# Side-chain swaps in a minibinder against an XRE family regulator

The target was an XRE family transcriptional regulator from Halomonadaceae: MPRKSPAPSEKSEQDSSDTLPREPATDPAAQSERKDTITAAADETRLGLEQHIARALKQQRVSQGYKISDVSRIAGVSQGMISKVENAQVSTSLDTLNKLCNALSLPISKLFSDYDVNGRGAQHIKAGQGMQVVRTGTEVGHAYQLLSYKQGPKKRYEPFLITMDDASEVFPNFCHAGHEFIYLLSGHLTYRHGDKFYEMGPGDSLAFDAGVPHGPEKLNEVPIQLLSIIHYDDNE

The starting design was a helical minibinder of 70 residues: MKINAEEFAKRAFEFREENGLYALSESEFDLLLEQLIRYFGKDFKDGGLTEEQFKLIKELVKVYADYFAR

Predicted complex (target, then binder):
């Protein structure tokens, strides 16, 4: 399990999650954003990966007129295993998945042809249970919580709650696609966008083209809680 | 040798960068990788993926990432 070399400690490392050296970018979110929380959020209102794979395999089998016994014979996988995989009761190995796909003439390129990440439901994330992330180029001393993810076939926006507790932290110039809206919930900071500087206090907002270099210039009064929403248009 | 989950994640992000797979944000991509590692947990617990298995799971990564670009 890849997370077992870093992951078990993240539950007890809530306090240090914003200071961890990055594993591909991040431990999964903070303590409240543990693996279990992310899994539960992924399962509540939409199909998870397990259920999507199960559905795709079953739909393909039925569409070809195969019984489970037919697939079992062709794939060399027990009927019990096929039944459990098709009902999302177990996950499976890569070798087993490959055998099932080959037996069903189901290219991996079609495995997600109708996968809907969000489904038709809402995503509810309780306070403090957003996904903790570490951004490339960010400094230790602040934490990002992603408050909504899996936006379906077309990404619309990414909302972050950003907590900054260390007034001495130095920030890079951020530059990325989209239009960004920030709203200060607490604290005071000076925010830079291009060559201009904006003093922000609680209740202030700033909206801007994120393609222009931007970011915190000075953290005037910590702790700072900042809501940041990056909106993506057709231009991406 | 075999590719453990840490090496898998590293290579998957390199693959993302090399192929411009930015339909998913970094955080969404990381979540995708976590879901794949969890789903194929047996393969990773058996010491990780072979290079051939990594080629297969890269197809899943690309398909999943491309799906969200639509």

The site combined hydrophobic side chains on the target's helices, including L49, I53, L94, I108 and F112, with loops around S91–S93 and Y115–V117. The binder faced it with helices 2 and 3. All structures and effects on binding were computed, and none was tested by experiment. Each mutant was made from the incumbent, the best design so far, and compared with it.

## 1. D43I

Binder D43, in helix 2, lay against target S93 and L94 and hydrogen-bonded to the L94 backbone. Swapping it for isoleucine gave a mutant that underperformed in silico. No reliable pose emerged, but isoleucine's side chain cannot form that bond, a plausible cost.

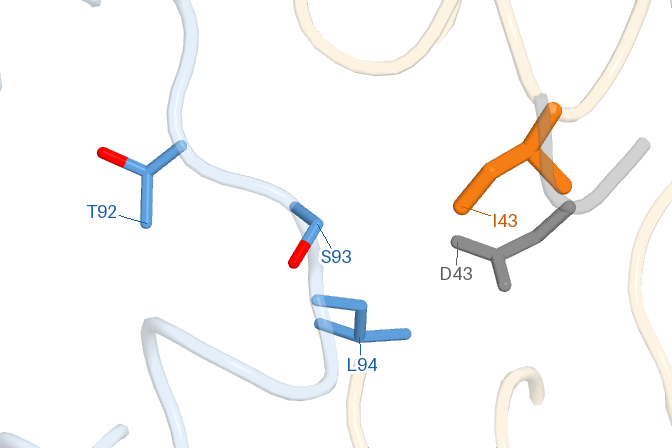
D43I beside target T92, S93 and L94, with the old side chain gray, the new one orange and target residues blue. These views use one predicted model apiece and draw its polar contacts as dashes; the text counts only contacts that most of the models share.

## 2. L60K

Lysine replaced binder L60, which touched target I108 from helix 3. The result was inferior by the score, and its placement was uncertain. A charged group was probably unwelcome on this hydrophobic patch, where it would have to shed water.

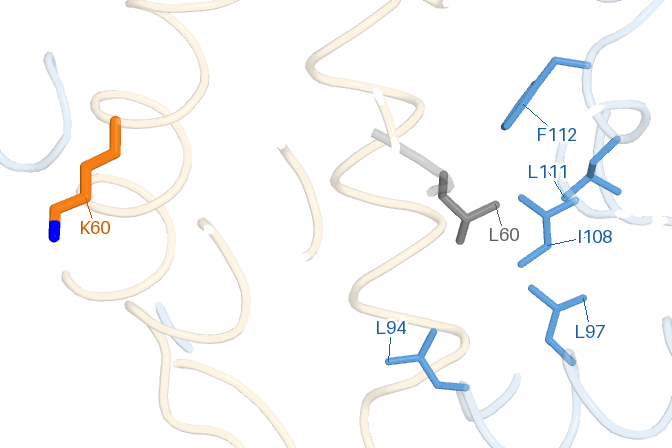
L60K overlaid on the incumbent's pose, near target L97, I108 and F112.

## 3. L36P

Binder L36, which only grazed target L49, became proline. This mutant underperformed in silico and could not be placed with confidence. Proline lacks the backbone NH that a helix uses for hydrogen bonding, so it likely distorted helix 2.

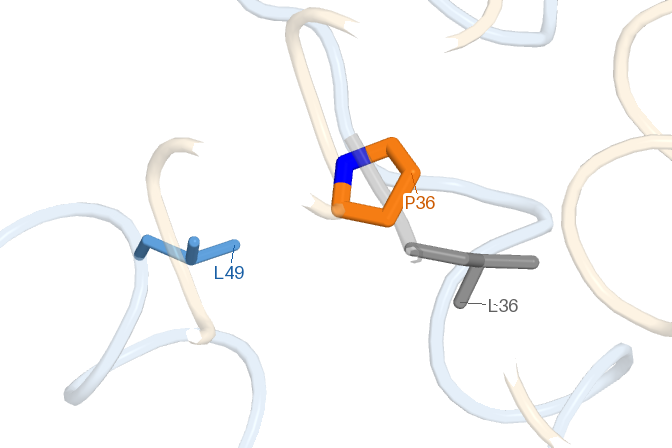
L36P beside target L49.

## 4. Y39Q

Binder Y39 nestled among target L49, E50, I53, S91 and T92, with a backbone hydrogen bond to S91. Glutamine in its place proved inferior by the score. The new contacts were unresolved, though a smaller, flexible amide would be expected to cover less of this surface than an aromatic ring.

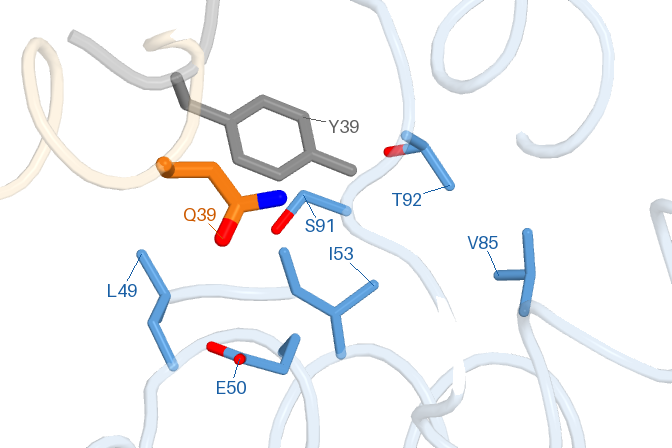
Y39Q among target L49, E50, I53, S91 and T92.

## 5. R38N and K45F

Two swaps removed positive charges from helix 2, where binder R38 brushed target S91 and binder K45 had no lasting contact. The pair underperformed in silico. Without a dependable pose, contacts offered no explanation, and neither swap could be singled out.

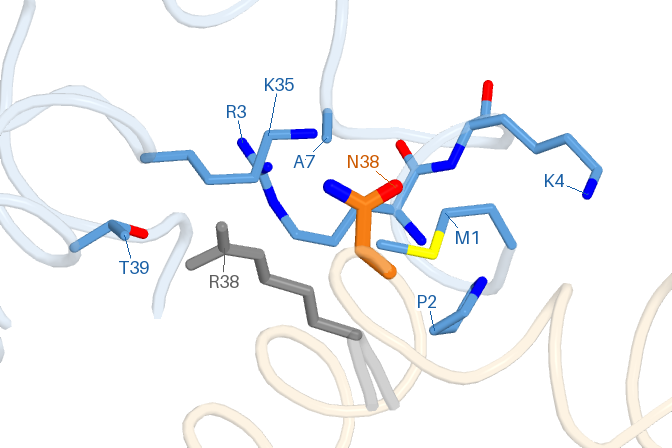
R38N overlaid on the incumbent's pose, with target M1–K4, A7, K35 and T39.

## 6. D43F

Phenylalanine replaced binder D43, the hydrogen-bond partner of the target's L94 backbone. By the score, the mutant was inferior. Its pose remained unsettled, but the result suggested that added hydrophobic bulk did not make up for the polar bond.

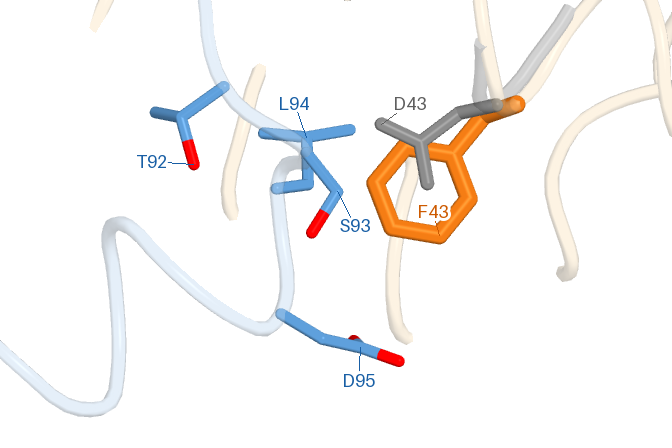
D43F overlaid on the incumbent's pose, beside target T92–D95.

## 7. D43Q

Binder D43, beside target S93 and L94, was swapped for the longer, neutral glutamine. This underperformed in silico and yielded no trustworthy pose. Glutamine can accept a hydrogen bond, so aspartate's length or charge may have mattered, at least in this background.

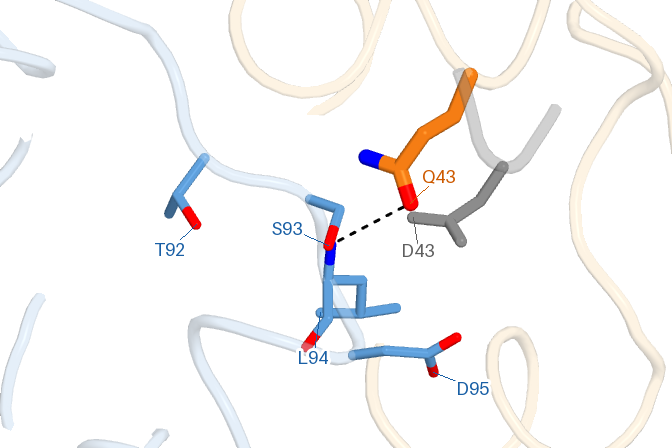
D43Q beside target T92–D95.

## 8. A5D

Aspartate replaced binder A5, a helix 1 residue with no persistent target contact. The mutant outperformed the incumbent in silico by a wide margin, and A5D was carried forward.

D5 made no steady contact either, but the binder shifted and its Y64 gained a hydrogen bond to the backbone of target V117. An acidic residue near the start of a helix can stabilize it, which may have helped. Any benefit appeared to be indirect.

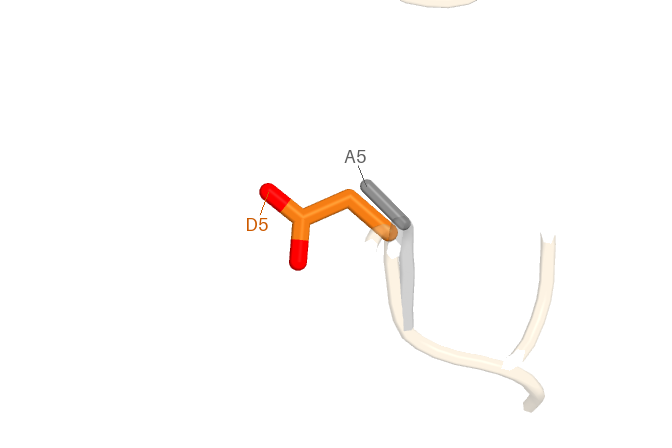
A5D, with the earlier binder overlaid on the mutant's pose and no target residue near enough to draw.

## 9. E28Q and F68Y

In the incumbent, binder E28 in helix 2 hydrogen-bonded to target N118, while binder F68, near the C-terminus, rested on target G152 and P153. They became glutamine and tyrosine. The double mutant was superior by the score, and both swaps were kept.

Q28 now hydrogen-bonded to target Q123, and Y68 lay against target Q151. Removing a charge may have helped, since E28 had been close to target E158 in the starting pose, but the two contributions could not be separated.

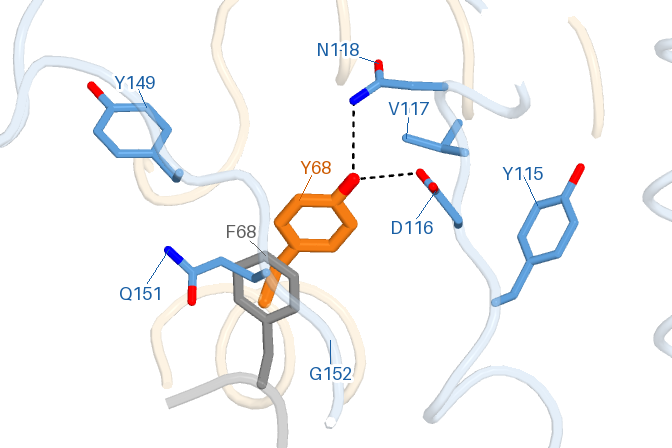
F68Y near target Y115, V117, Y149, Q151 and G152.

## 10. D43Q and Q53E

Binder D43 touched target S93 and bonded to the L94 backbone, while binder Q53, in helix 3, touched target L94 and hydrogen-bonded to D95. With glutamine at 43 and glutamate at 53, the mutant roughly tied in silico, and the incumbent stayed.

In a shifted pose, Q43 preserved the backbone bond. E53 still touched L94 but had no bond to D95, as expected of two acids, and binder F40 reached target T92. Glutamine could apparently serve at 43 here, although it had underperformed alone in the starting design.

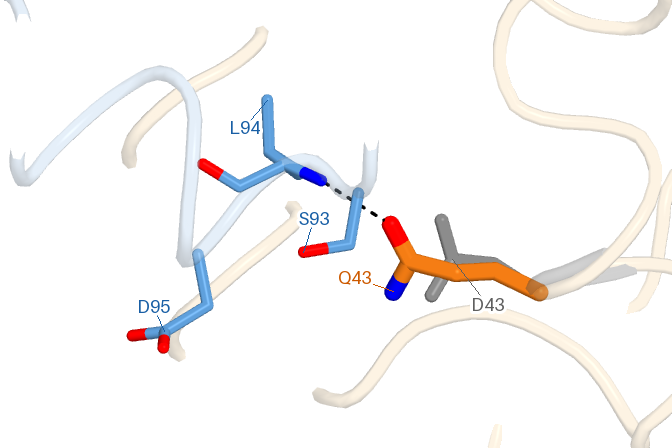
D43Q beside target S93, L94 and D95, with the earlier binder overlaid on the mutant's pose.

## 11. S25N

Binder S25, in the loop before helix 2, made glancing contact with target I125 and Y149. The swap to asparagine was far inferior by the score. The binder moved, and N25 held no stable contact. Such light contacts hardly explained the size of the loss; a change in loop shape was one possibility.

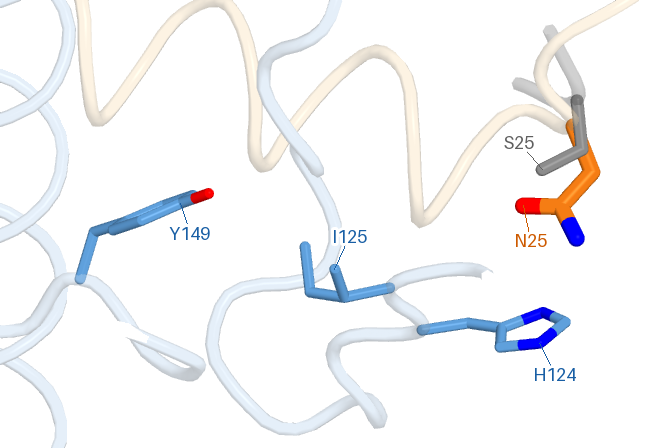
S25N near target H124, I125 and Y149.

## 12. L60I

Binder L60, which lay against target F112 in the incumbent, became its isomer isoleucine. The mutant outperformed the incumbent in silico and took its place.

I60 touched both I108 and F112 of the target. As the pose adjusted, binder Y64 traded packing against F112 for a hydrogen bond to its backbone. Taken with L60K, this suggested a patch that favored a hydrophobic side chain and was sensitive to its branching.

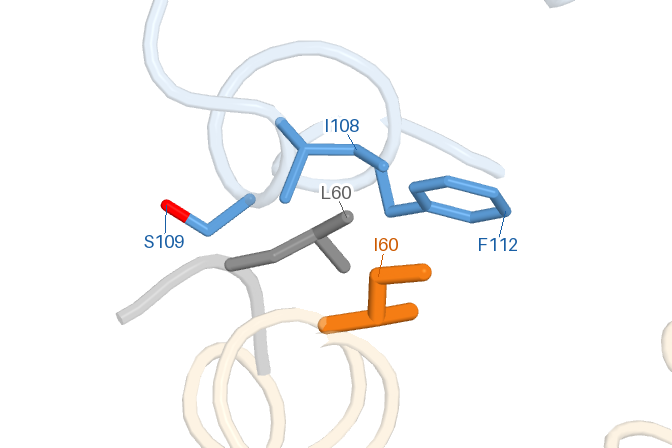
L60I beside target I108, S109 and F112.

## 13. Y68E

In the incumbent's pose, binder Y68 rested on target V133 and L146 and hydrogen-bonded to E158. Swapping it for glutamate left the design about level by the score, and tyrosine was retained. E68 kept none of those contacts, and the binder repositioned. The tyrosine's contacts were perhaps dispensable, or the movement compensated for them.

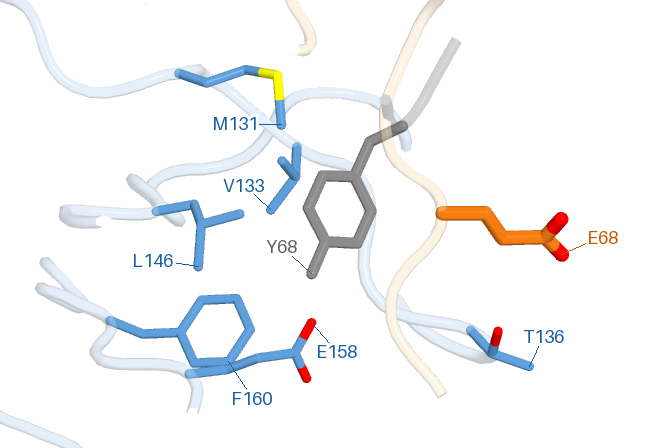
Y68E near target V133, L146, E158 and F160.

## 14. A9T and D43Y

Threonine replaced binder A9, which had no regular target contact in helix 1, and tyrosine replaced binder D43, the partner of target S93 and L94. Together they underperformed in silico.

T9 stayed off the interface, while Y43 lay against target T92 and S93 without the L94 backbone bond. Among other changes, binder Q53 lost its packing on L94 and binder Y64 its bond to target F112. The missing bond at 43 was a likely contributor, though A9T could not be excluded.

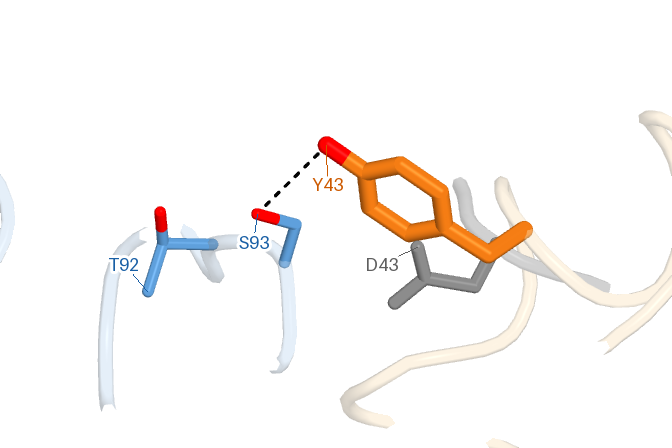
D43Y beside target T92 and S93, with the earlier binder overlaid on the mutant's pose.

## 15. K45D

This swap reversed the charge of binder K45, which sat late in helix 2 without a consistent target partner. The mutant came out inferior by the score.

D45 also lacked a partner, yet the pose changed. Binder L24 left target V117, and binder V63 left target F112 and S113, although binder Y64 gained contacts. Aspartate is poorly suited to the later turns of a helix and may have altered the binder's shape.

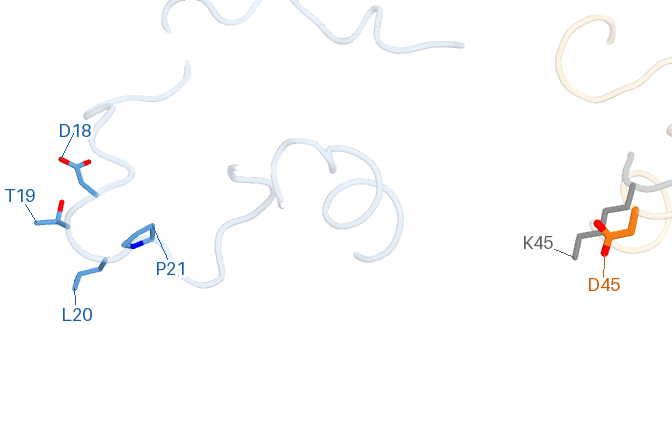
K45D with target D18–P21.

## 16. Q35L

Binder Q35, in helix 2, touched target T45 and Y115 and hydrogen-bonded to both Y115 and the V117 backbone. With leucine there, the design underperformed heavily in silico.

L35 settled against target T45, R46 and L49 with neither bond, and binder L24 and L32 both lost target V117. New contacts in the shifted pose, including a salt bridge from binder R38 to the target's own D43, evidently fell short. The glutamine amide had probably helped hold the Y115–V117 loop against the binder.

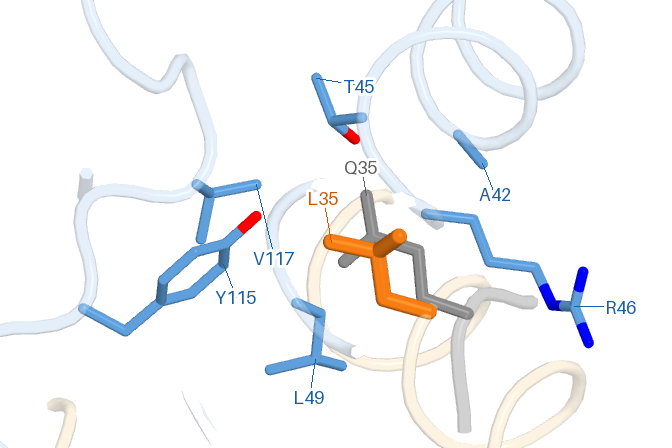
Q35L among target T45, R46, L49, Y115 and V117.

## 17. D43L

Binder D43, touching target S93 and bonded to the L94 backbone, became leucine, which is similar in shape but nonpolar. By the score, this mutant was markedly inferior.

L43 touched L94 without the hydrogen bond. The binder shifted, its L49 leaving target L94 and its V63 leaving target F112, despite gains at binder I60 and Y64. As with the other hydrophobic swaps here, packing seemed a poor substitute for satisfying the target's backbone.

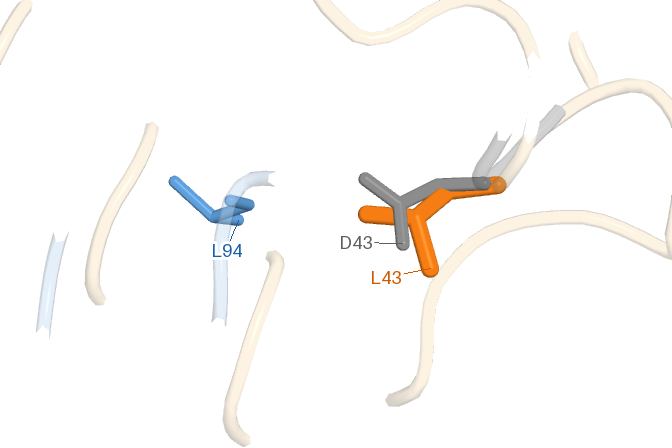
D43L beside target L94, with the earlier binder overlaid on the mutant's pose.

## 18. K45E

Glutamate replaced binder K45, which had no sustained contact with the target. The two designs performed comparably in silico, so lysine remained. The pose moved, and E45 likewise found no partner. Negative charge alone therefore seemed unlikely to explain K45D; glutamate's greater helix propensity may have made the difference.

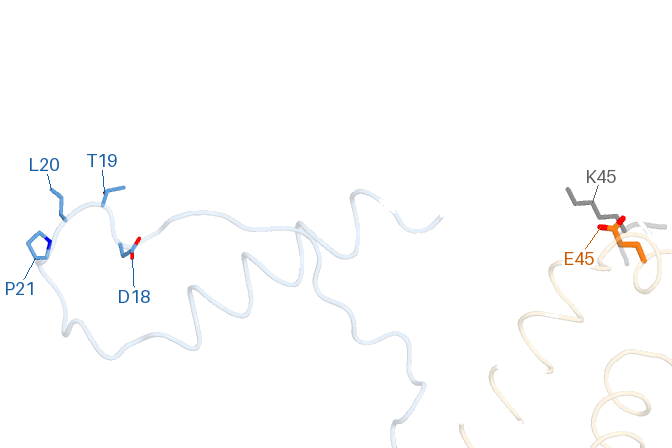
K45E with target D18–P21.

## The final design and what the target favored

The best design carried A5D, E28Q, L60I and F68Y, and far outperformed the start in silico, with a confidently predicted interface.

Its sequence was: MKINDEEFAKRAFEFREENGLYALSESQFDLLLEQLIRYFGKDFKDGGLTEEQFKLIKEIVKVYADYYAR

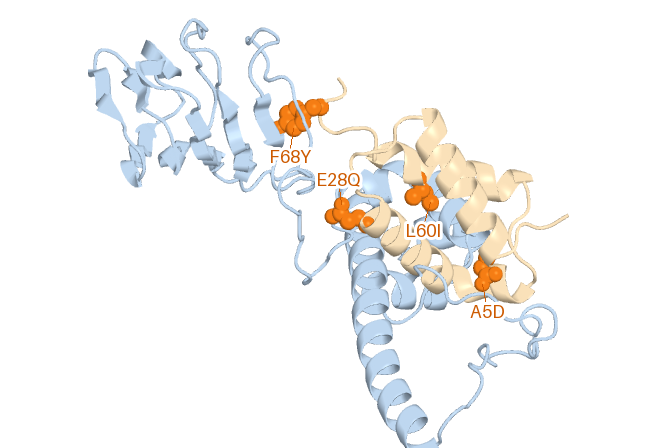
The final complex, with the target pale blue, the binder pale orange and the side chains changed by A5D, E28Q, L60I and F68Y as orange spheres.

The predictions favored a hydrophobic face with well-placed hydrogen bonds to the target's backbone. On binder helix 2, that meant an aromatic Y39 against target L49 and I53, the Q35 amide bonded to target Y115 and V117, and a hydrogen-bond acceptor at 43 for the target's L94 backbone. Aspartate filled that role most consistently, with glutamine tolerated in one combination.

On helix 3, they favored isoleucine at 60, spanning target I108 and F112. Binder F40, L49, L56 and I57 surrounded target L94 in the model, while binder V63 and Y64 engaged target F112, although these positions were not varied. Aspartate at binder position 5 was favored without touching the target, whereas the contacts at 68 appeared optional.

The predictions disfavored hydrophobic replacements at binder 35 and 43, glutamine at 39, lysine at 60 and proline within helix 2. They also disfavored asparagine at 25 and aspartate at 45, suggesting that residues with little target contact still needed to support the binder's shape.